Client: Which surface of the target, an alphaproteobacterial metallothiol transferase, does my nanobody cover?

Target: MAGMAVELVGIDHVAINVSDLQKSAAFYEHVFGFTILHTWTTTWMVGRGNVKLGLFYRPDAKSPPDLETVFVVKHVAFLVDGDKFAAAQDALRLSGIPFDGPEDTGIAYSVFFRDPDNIQIELTTYHAASAPS

Starting nanobody: QVQLVETGGGLVQAGGSLRLSCAASGNTSGIAVTGWYRQAPGKQRELVAAIFSSGFKHYADSVQGRFTISRDNAKNAVYLQMNSLTPEDTAVYFCNAVTFRRGRYYTIEDYWGQGTQVTVSS

Backbone model:
């Protein structure tokens, strides 16, 4: 039975370490409309629909010194519809959230920003919205 | 700066009810979420209920169906109605508010009240 692959339905959630559960929940609610889906003693699940983050309370965690020299998850990327990509950038500007991009990656366009613990977030779209008619 | 003052704690018999109030003063614009936490002696502080500026409400499993969080924007107050109390609900209850403020860069700050004691006797 070698070679039988596990059948997946999708990504259920991504887990990240946070220094403050309330501050991170407020950030993701403000930016993405996420709400608290469930709480454990030191872990909250936040999300909207099927897009979910596990927030793990780690008040003593430190950022790695250089993400390019360590084996860690580089960023979390969320998919955005092409016709909503410009509006997403406007929402970040209005919230006062600095971002890099838009960047043409060859097959997609992306913007990059940071959450309160400096975790890199990417918004990706595979085709920018058509010019208005 | 935001200041939070909790009131409404006290001694109550099991099965009884209490209503806690969290009054916010100072620069209260930008409050994104207000939460009630509780801490029993020797235990970790735990989230009991939260209300977001959107109106979304969350409850811990242990209080679902017994506690109700609500907000009065005119009074800058958030309330916790606690019904069907048991001795396991005995704790100091704290109010917390998180502000999200825009500017050249965003700023997130949280504020805590001093706490109010709730004691449920059998």
């Amino acid at each position: 039975m070698a070679g039988m692959a596990v059948e997946l339905v999708g990504i259920d959630h991504v887990a990240i370490n946070v220094s403050d559960l309330q501050k991170s929940a407020a950030f993701y609610e403000h930016v993405f409309g996420f709400t608290i889906l469930h709480t454990w003693t030191t872990t909250w699940m936040v999300g909207r629909g099927n897009v979910k983050l596990g927030l793990f309370y780690r008040p003593d965690a430190k950022s790695p010194p250089d993400l390019e020299t360590v084996f860690v998850v580089k960023h979390v990327a969320f998919l955005v519809d092409g016709d909503k990509f410009a509006a997403a950038q406007d929402a970040l500007r209005l919230s006062g959230i600095p971002f890099d991009g838009p960047e043409d990656t060859g097959i997609a366009y992306s913007v990059f920003f940071r959450d309160p613990d400096n975790i890199q977030i990417e918004l990706t779209t595979y085709h920018a919205a058509s010019a208005p008619s | 700066q935001v200041q939070l003052v909790e009131t409404g704690g006290g001694l109550v018999q099991a099965g009884g009810s209490l209503r806690l109030s969290c009054a916010a003063s100072g620069n209260t614009s930008g409050i994104a979420v207000t939460g009630w936490y509780r801490q029993a002696p020797g235990k970790q502080r735990e989230l009991v209920a939260a209300i977001f500026s959107s109106g979304f409400k969350h409850y811990a499993d242990s209080v679902q169906g017994r506690f109700t969080i609500s907000r009065d924007n005119a009074k800058n107050a958030v309330y916790l109605q606690m019904n069907s109390l048991t001795p396991e609900d005995t704790a100091v209850y704290f109010c917390n508010a998180v502000t999200f403020r825009r500017g050249r860069y965003y700023t997130i700050e949280d504020y805590w009240g001093q706490g109010t004691q709730v004691t449920v006797s059998s």

Consultant: It covers the target's helix from Q22 to H30, the strand around I36, and the stretch from L94 to P98. Numbering is sequential along each chain, not an antibody scheme. Swapped residues are the binder's; those they touch are the target's. Every structure and binding effect here is computed, not measured.

Client: The starting design is our template. In CDR3, N96 grazes Q22, I108 rests on K23 and F27, and D110 sits near like-charged D20. How do N96L, I108Y and D110Q affect the bound state?

Consultant: It is predicted to be greatly destabilised. No reliable pose emerges, so contacts cannot explain why.

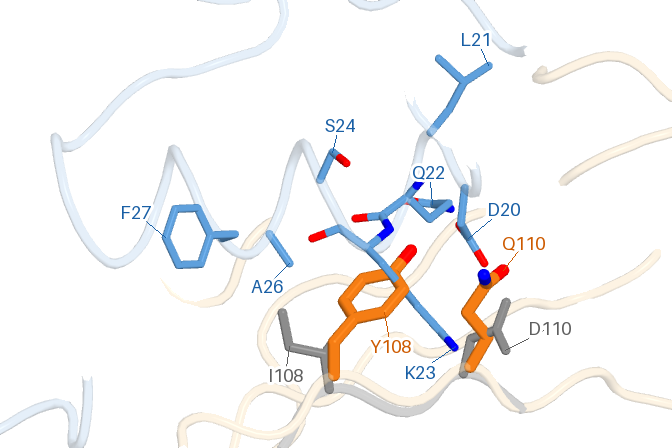
I108Y and D110Q overlaid on the template's pose near target D20, K23 and F27, with old side chains gray, new ones orange and target residues blue. Throughout, dashed lines are the polar contacts of just the one model drawn; the text follows the consensus of the predictions, so the two can differ.

Client: In CDR2, S54 grazes E29 and F56 rests on T35. CDR3's Y106 covers F27, G96 and I97. Do S54R, F56Q and Y106L compromise binding?

Consultant: No, they strengthen predicted binding, giving a new template. R54 and Q56 hydrogen-bond to the backbones of E29 and I36, while L106 keeps a backbone bond with G96. Satisfying exposed backbone groups may outweigh the lost aromatic packing.

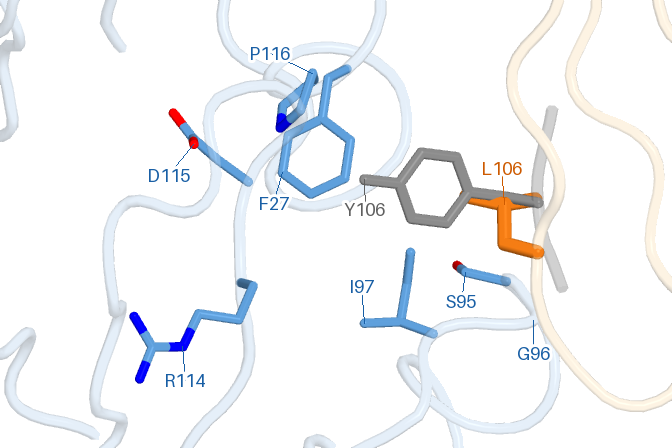
Y106L beside target F27, G96 and I97.

Client: F52 lies against A25, A26, E29, I36 and W44; V98 touches K23, and Y105 touches P98. True or false: F52W, V98N and Y105L would outperform the template.

Consultant: False, the variant is expected to underperform badly, with no dependable pose. Tryptophan may be too bulky between helix and strand.

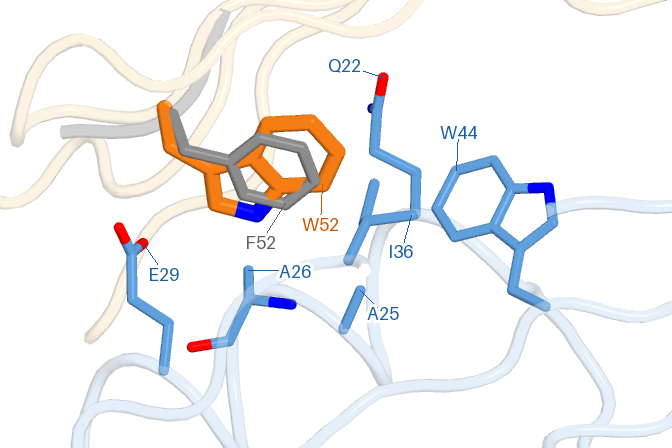
F52W overlaid on the template's pose near target A25, I36 and W44.

Client: S53 skims E29, F100 lies on A26, F27 and H30, and Y105 on P98. Are S53T, F100S and Y105V an upgrade or a downgrade?

Consultant: A large predicted downgrade, without a credible pose. Removing both rings plausibly strips away too much nonpolar surface.

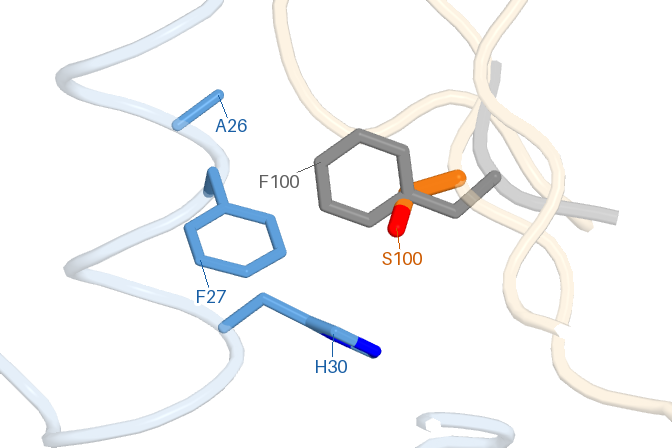
F100S overlaid on the template's pose near target A26, F27 and H30.

Client: S53 skims E29, R54 bonds to its backbone, and R102 leans on S95. Would S53R, R54S and R102T leave binding unaffected?

Consultant: No, predicted binding rises, and this becomes the template. The restored S54 hydrogen-bonds to E29 through both backbone and side chain, T102 fits against S95 and G96, and L106 reaches F27. R53 only brushes E29 and H30. Shorter side chains may seat the loops better, though no swap is isolated.

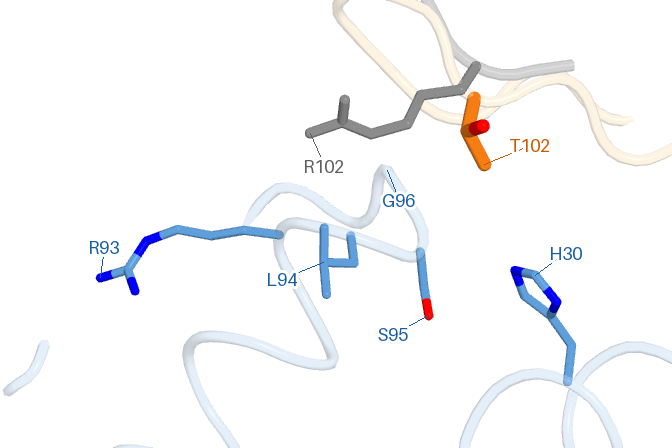
R102T beside target L94, S95 and G96.

Client: In CDR1, A32 grazes A26 and V33 touches Q22 and A26. I108 contacts K23 and P116. What do A32V, V33I and I108L do to the bound state?

Consultant: They destabilise it in the model. V32 packs against A26 and the others keep their partners, but binder N96 loses its bond to target Q22, and binder L47 leaves target W44. Extra bulk may nudge the binder aside.

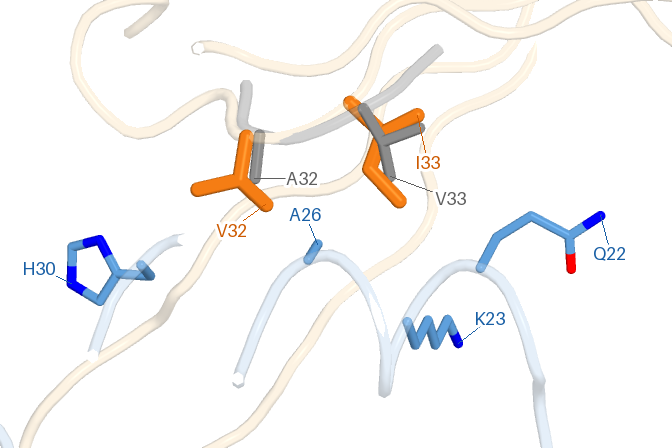
V33I and A32V beside target Q22 and A26.

Client: A50 skims Q22, S54 bonds to E29, and F100 covers A26, F27 and H30. Tell me if A50Y, S54K and F100H compromise binding.

Consultant: Yes, severely, by prediction; no trustworthy pose appears. Tyrosine may crowd the interface, and histidine may be too polar for F100's patch.

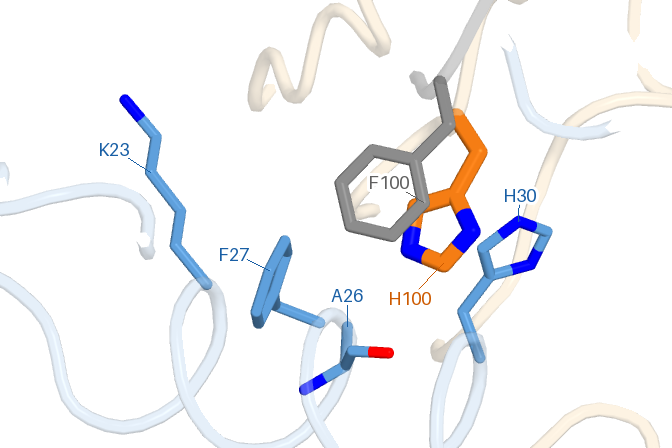
F100H near target A26, F27 and H30.

Client: F52 contacts A25, A26 and I36, F100 lies on the helix, and D110 forms a salt bridge with K23. Would F52V, F100Y and D110N beat the template?

Consultant: No, they are predicted to fall far short, and the pose shifts. V52 merely grazes E29, Y100 loses F27, and N110 trades the salt bridge for a hydrogen bond to D20. Lost nonpolar packing probably contributes.

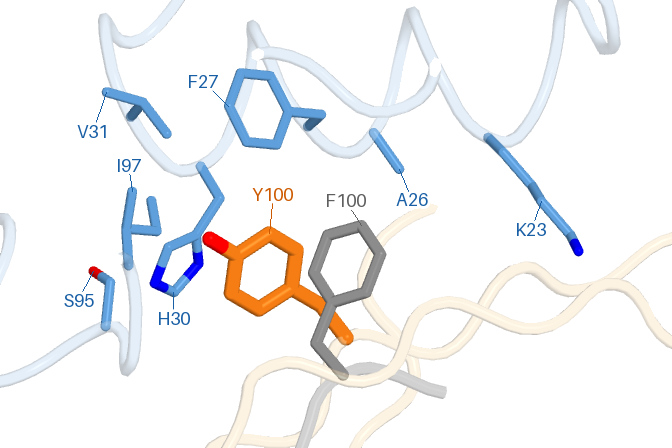
F100Y near target A26, F27 and H30.

Client: R53 brushes E29 and H30, Q56 bonds to I36's backbone, and I108 touches K23 and P116. Upgrade or downgrade with R53S, Q56F and I108A?

Consultant: A steep computed downgrade. S53 has no lasting contact, F56 touches only T35, and A108 only K23. Binder S54 also loses its backbone bond to target E29, so CDR2 seems less well anchored.

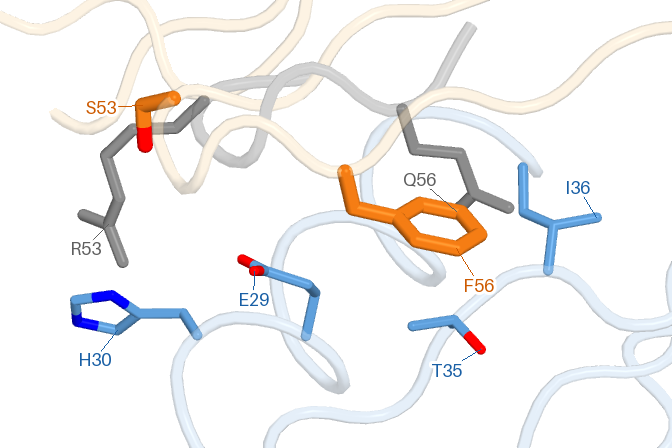
Q56F and R53S near target E29, T35 and I36.

Client: T34 grazes Q22, N96 bonds to it, and T102 rests on S95 and G96. Is binding unaffected by T34D, N96D and T102N?

Consultant: No, it is expected to drop. Both aspartates keep the old contacts, while N102 bonds to L94's backbone instead. Binder L106 loses target F27, and S54 its backbone bond. Placing neighbouring acids at the interface may be costly.

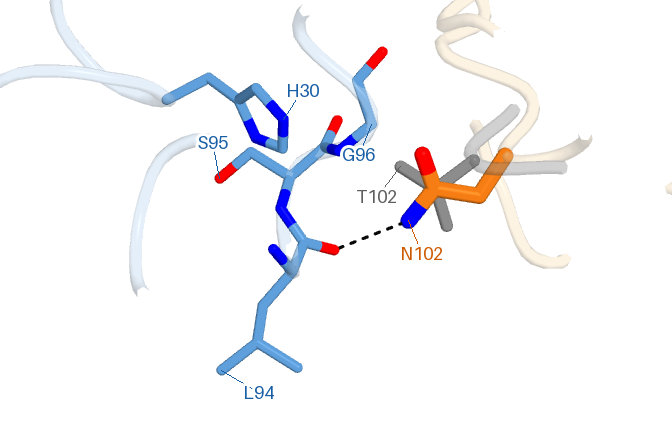
T102N near target L94, S95 and G96.

Client: R53 brushes E29 and H30, L106 touches F27 and bonds to G96, and I108 meets K23 and P116. How would you characterise R53S, L106Y and I108E?

Consultant: As destabilising the modelled complex. S53 bonds to E29 and Y106 spreads over G96, I97 and P98, but the F27 contact and G96 bond go. E108 touches only P116, forming no salt bridge with K23. CDR3 may sit less snugly.

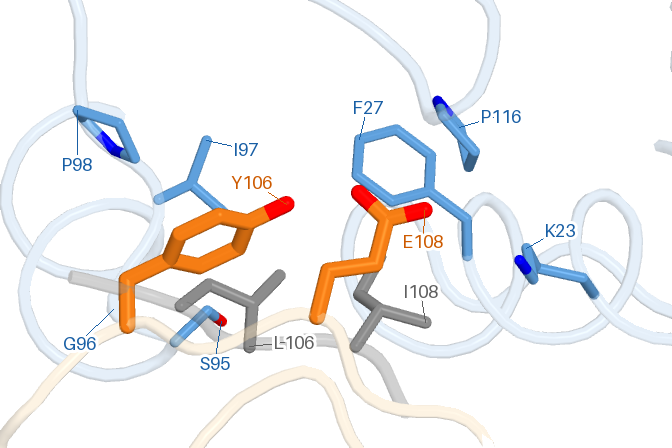
L106Y and I108E near target K23, G96 and P116.

Client: With R53 near E29, Y105 on P98, and L106 on F27 and G96, do R53S, Y105G and L106Y compromise binding?

Consultant: Yes, heavily, in the prediction. Y106 keeps its predecessor's contacts and adds I97, P98 and a bond to R114's backbone. But G105 only skims G96, S53 only skims E29, and S54's backbone bond goes. Glycine may leave the loop too flexible.

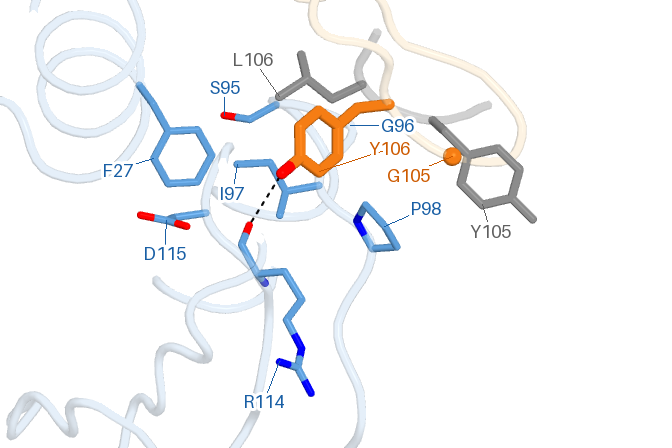
L106Y and Y105G near target F27, P98 and R114.

Client: S54 bonds to E29, Q56 to I36, and Y105 covers P98. True or false: S54R, Q56F and Y105G would outperform the template.

Consultant: False, the variant is predicted to underperform. R54 gains a salt bridge with E29, but F56 loses I36 and G105 loses P98. The charge pair apparently cannot repay those losses.

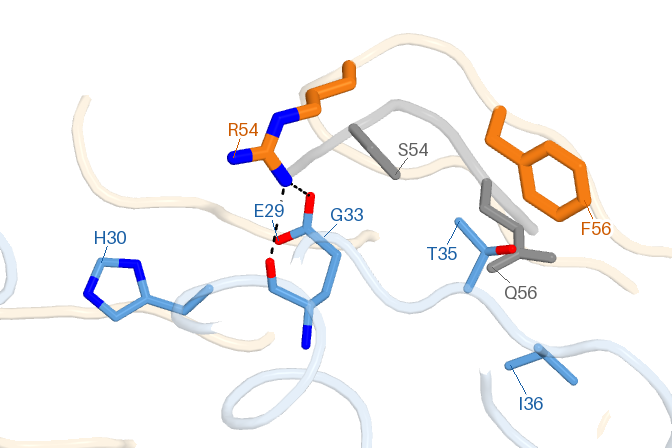
S54R and Q56F near target E29, T35 and I36.

Client: S54 bonds to E29, T102 touches S95 and G96, and L106 holds F27 and G96. Are S54F, T102N and L106F an upgrade or a downgrade?

Consultant: Neither; the prediction is a sideways move, so the template stays. F54 keeps the backbone bond to E29, and N102 touches only G96. F106 adds packing on I97 and P98 but loses the G96 bond. Gains and losses may cancel.

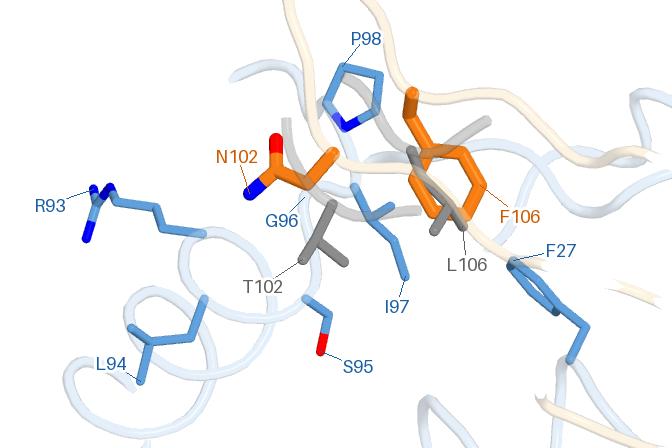
L106F and T102N near target F27, G96 and P98.

Client: F52 sits against A25, A26 and I36, while S54 and Q56 bond to E29 and I36. Would F52I, S54Y and Q56I leave binding unaffected?

Consultant: No, predicted binding plunges, with no convincing pose. Isoleucine can neither match the flat ring nor supply glutamine's hydrogen bond, which may matter.

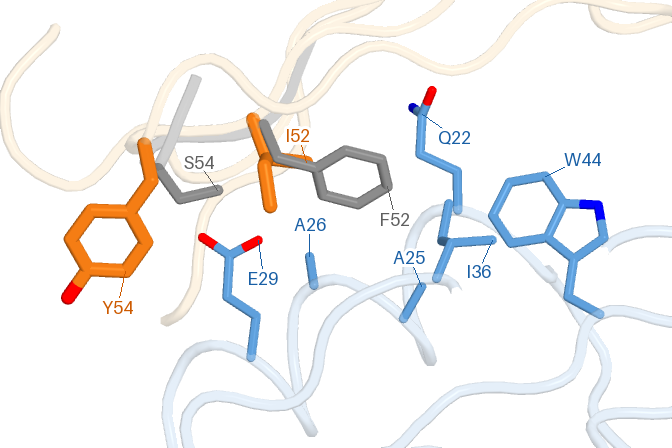
F52I and S54Y overlaid on the template's pose near target A25, E29 and I36.

Client: F52 and Q56 both contact I36, and D110 pairs with K23. What is the impact of F52V, Q56D and D110W on the bound state?

Consultant: Strong predicted destabilisation, and the pose is uncertain. Valine may underfill F52's space, and tryptophan cannot form the salt bridge.

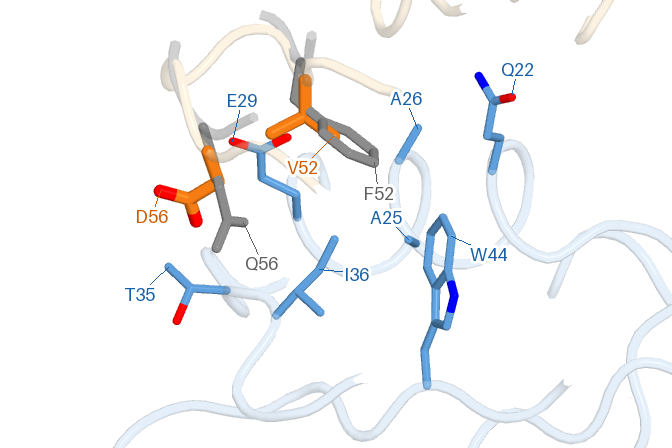
F52V and Q56D near target A25, T35 and I36.

Client: Q56 bonds to I36, T102 touches S95 and G96, and L106 bonds to G96. Do Q56F, T102R and L106F compromise binding?

Consultant: Yes, computed binding weakens. R102 bonds to L94's backbone and F106 packs more widely, but F56 and F106 lose the bonds to I36 and G96, and S54 its backbone bond. Added packing seems not to compensate.

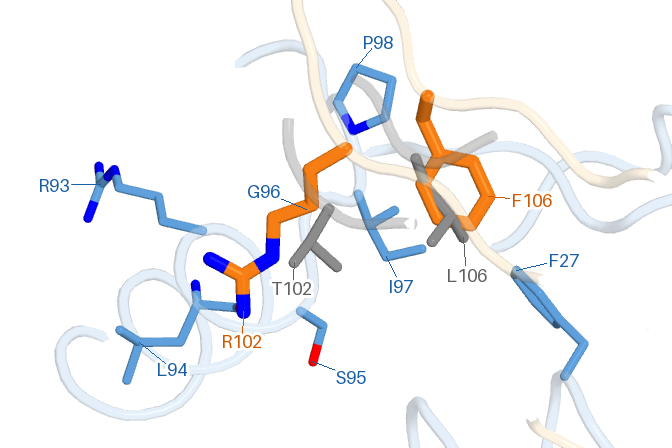
L106F and T102R near target F27, L94 and G96.

Client: Which design comes out best?

Consultant: The round five template, carrying S53R, F56Q, R102T and Y106L. It is predicted to bind far better than the start, with moderate confidence in its interface.

Final nanobody: QVQLVETGGGLVQAGGSLRLSCAASGNTSGIAVTGWYRQAPGKQRELVAAIFRSGQKHYADSVQGRFTISRDNAKNAVYLQMNSLTPEDTAVYFCNAVTFRTGRYLTIEDYWGQGTQVTVSS

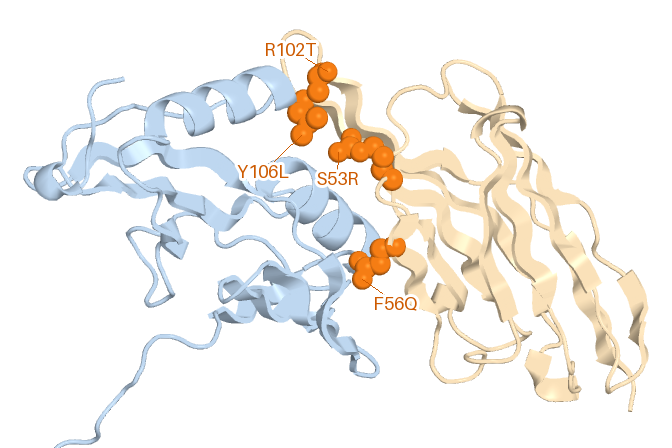
The final complex, with the target pale blue, the binder pale orange and side chains that differ from the start as orange spheres.

Client: What does this target want from a binder?

Consultant: The predictions favor phenylalanine at binder 52, against target A25, A26 and I36, and at 100, against A26, F27 and H30. Around those, they favor glutamine at 56 for I36's backbone, a backbone bond from 54 to E29, and arginine at 53, although its light contacts don't explain why. In CDR3 they favor threonine at 102 and leucine at 106 beside target G96, tyrosine at 105 on P98, and isoleucine at 108 with aspartate at 110 beside K23.

They argue against replacing either phenylalanine, shrinking Y105, enlarging CDR1's side chains, or trading the I36 bond for nonpolar bulk. Since swaps always come in groups, each preference is an inference.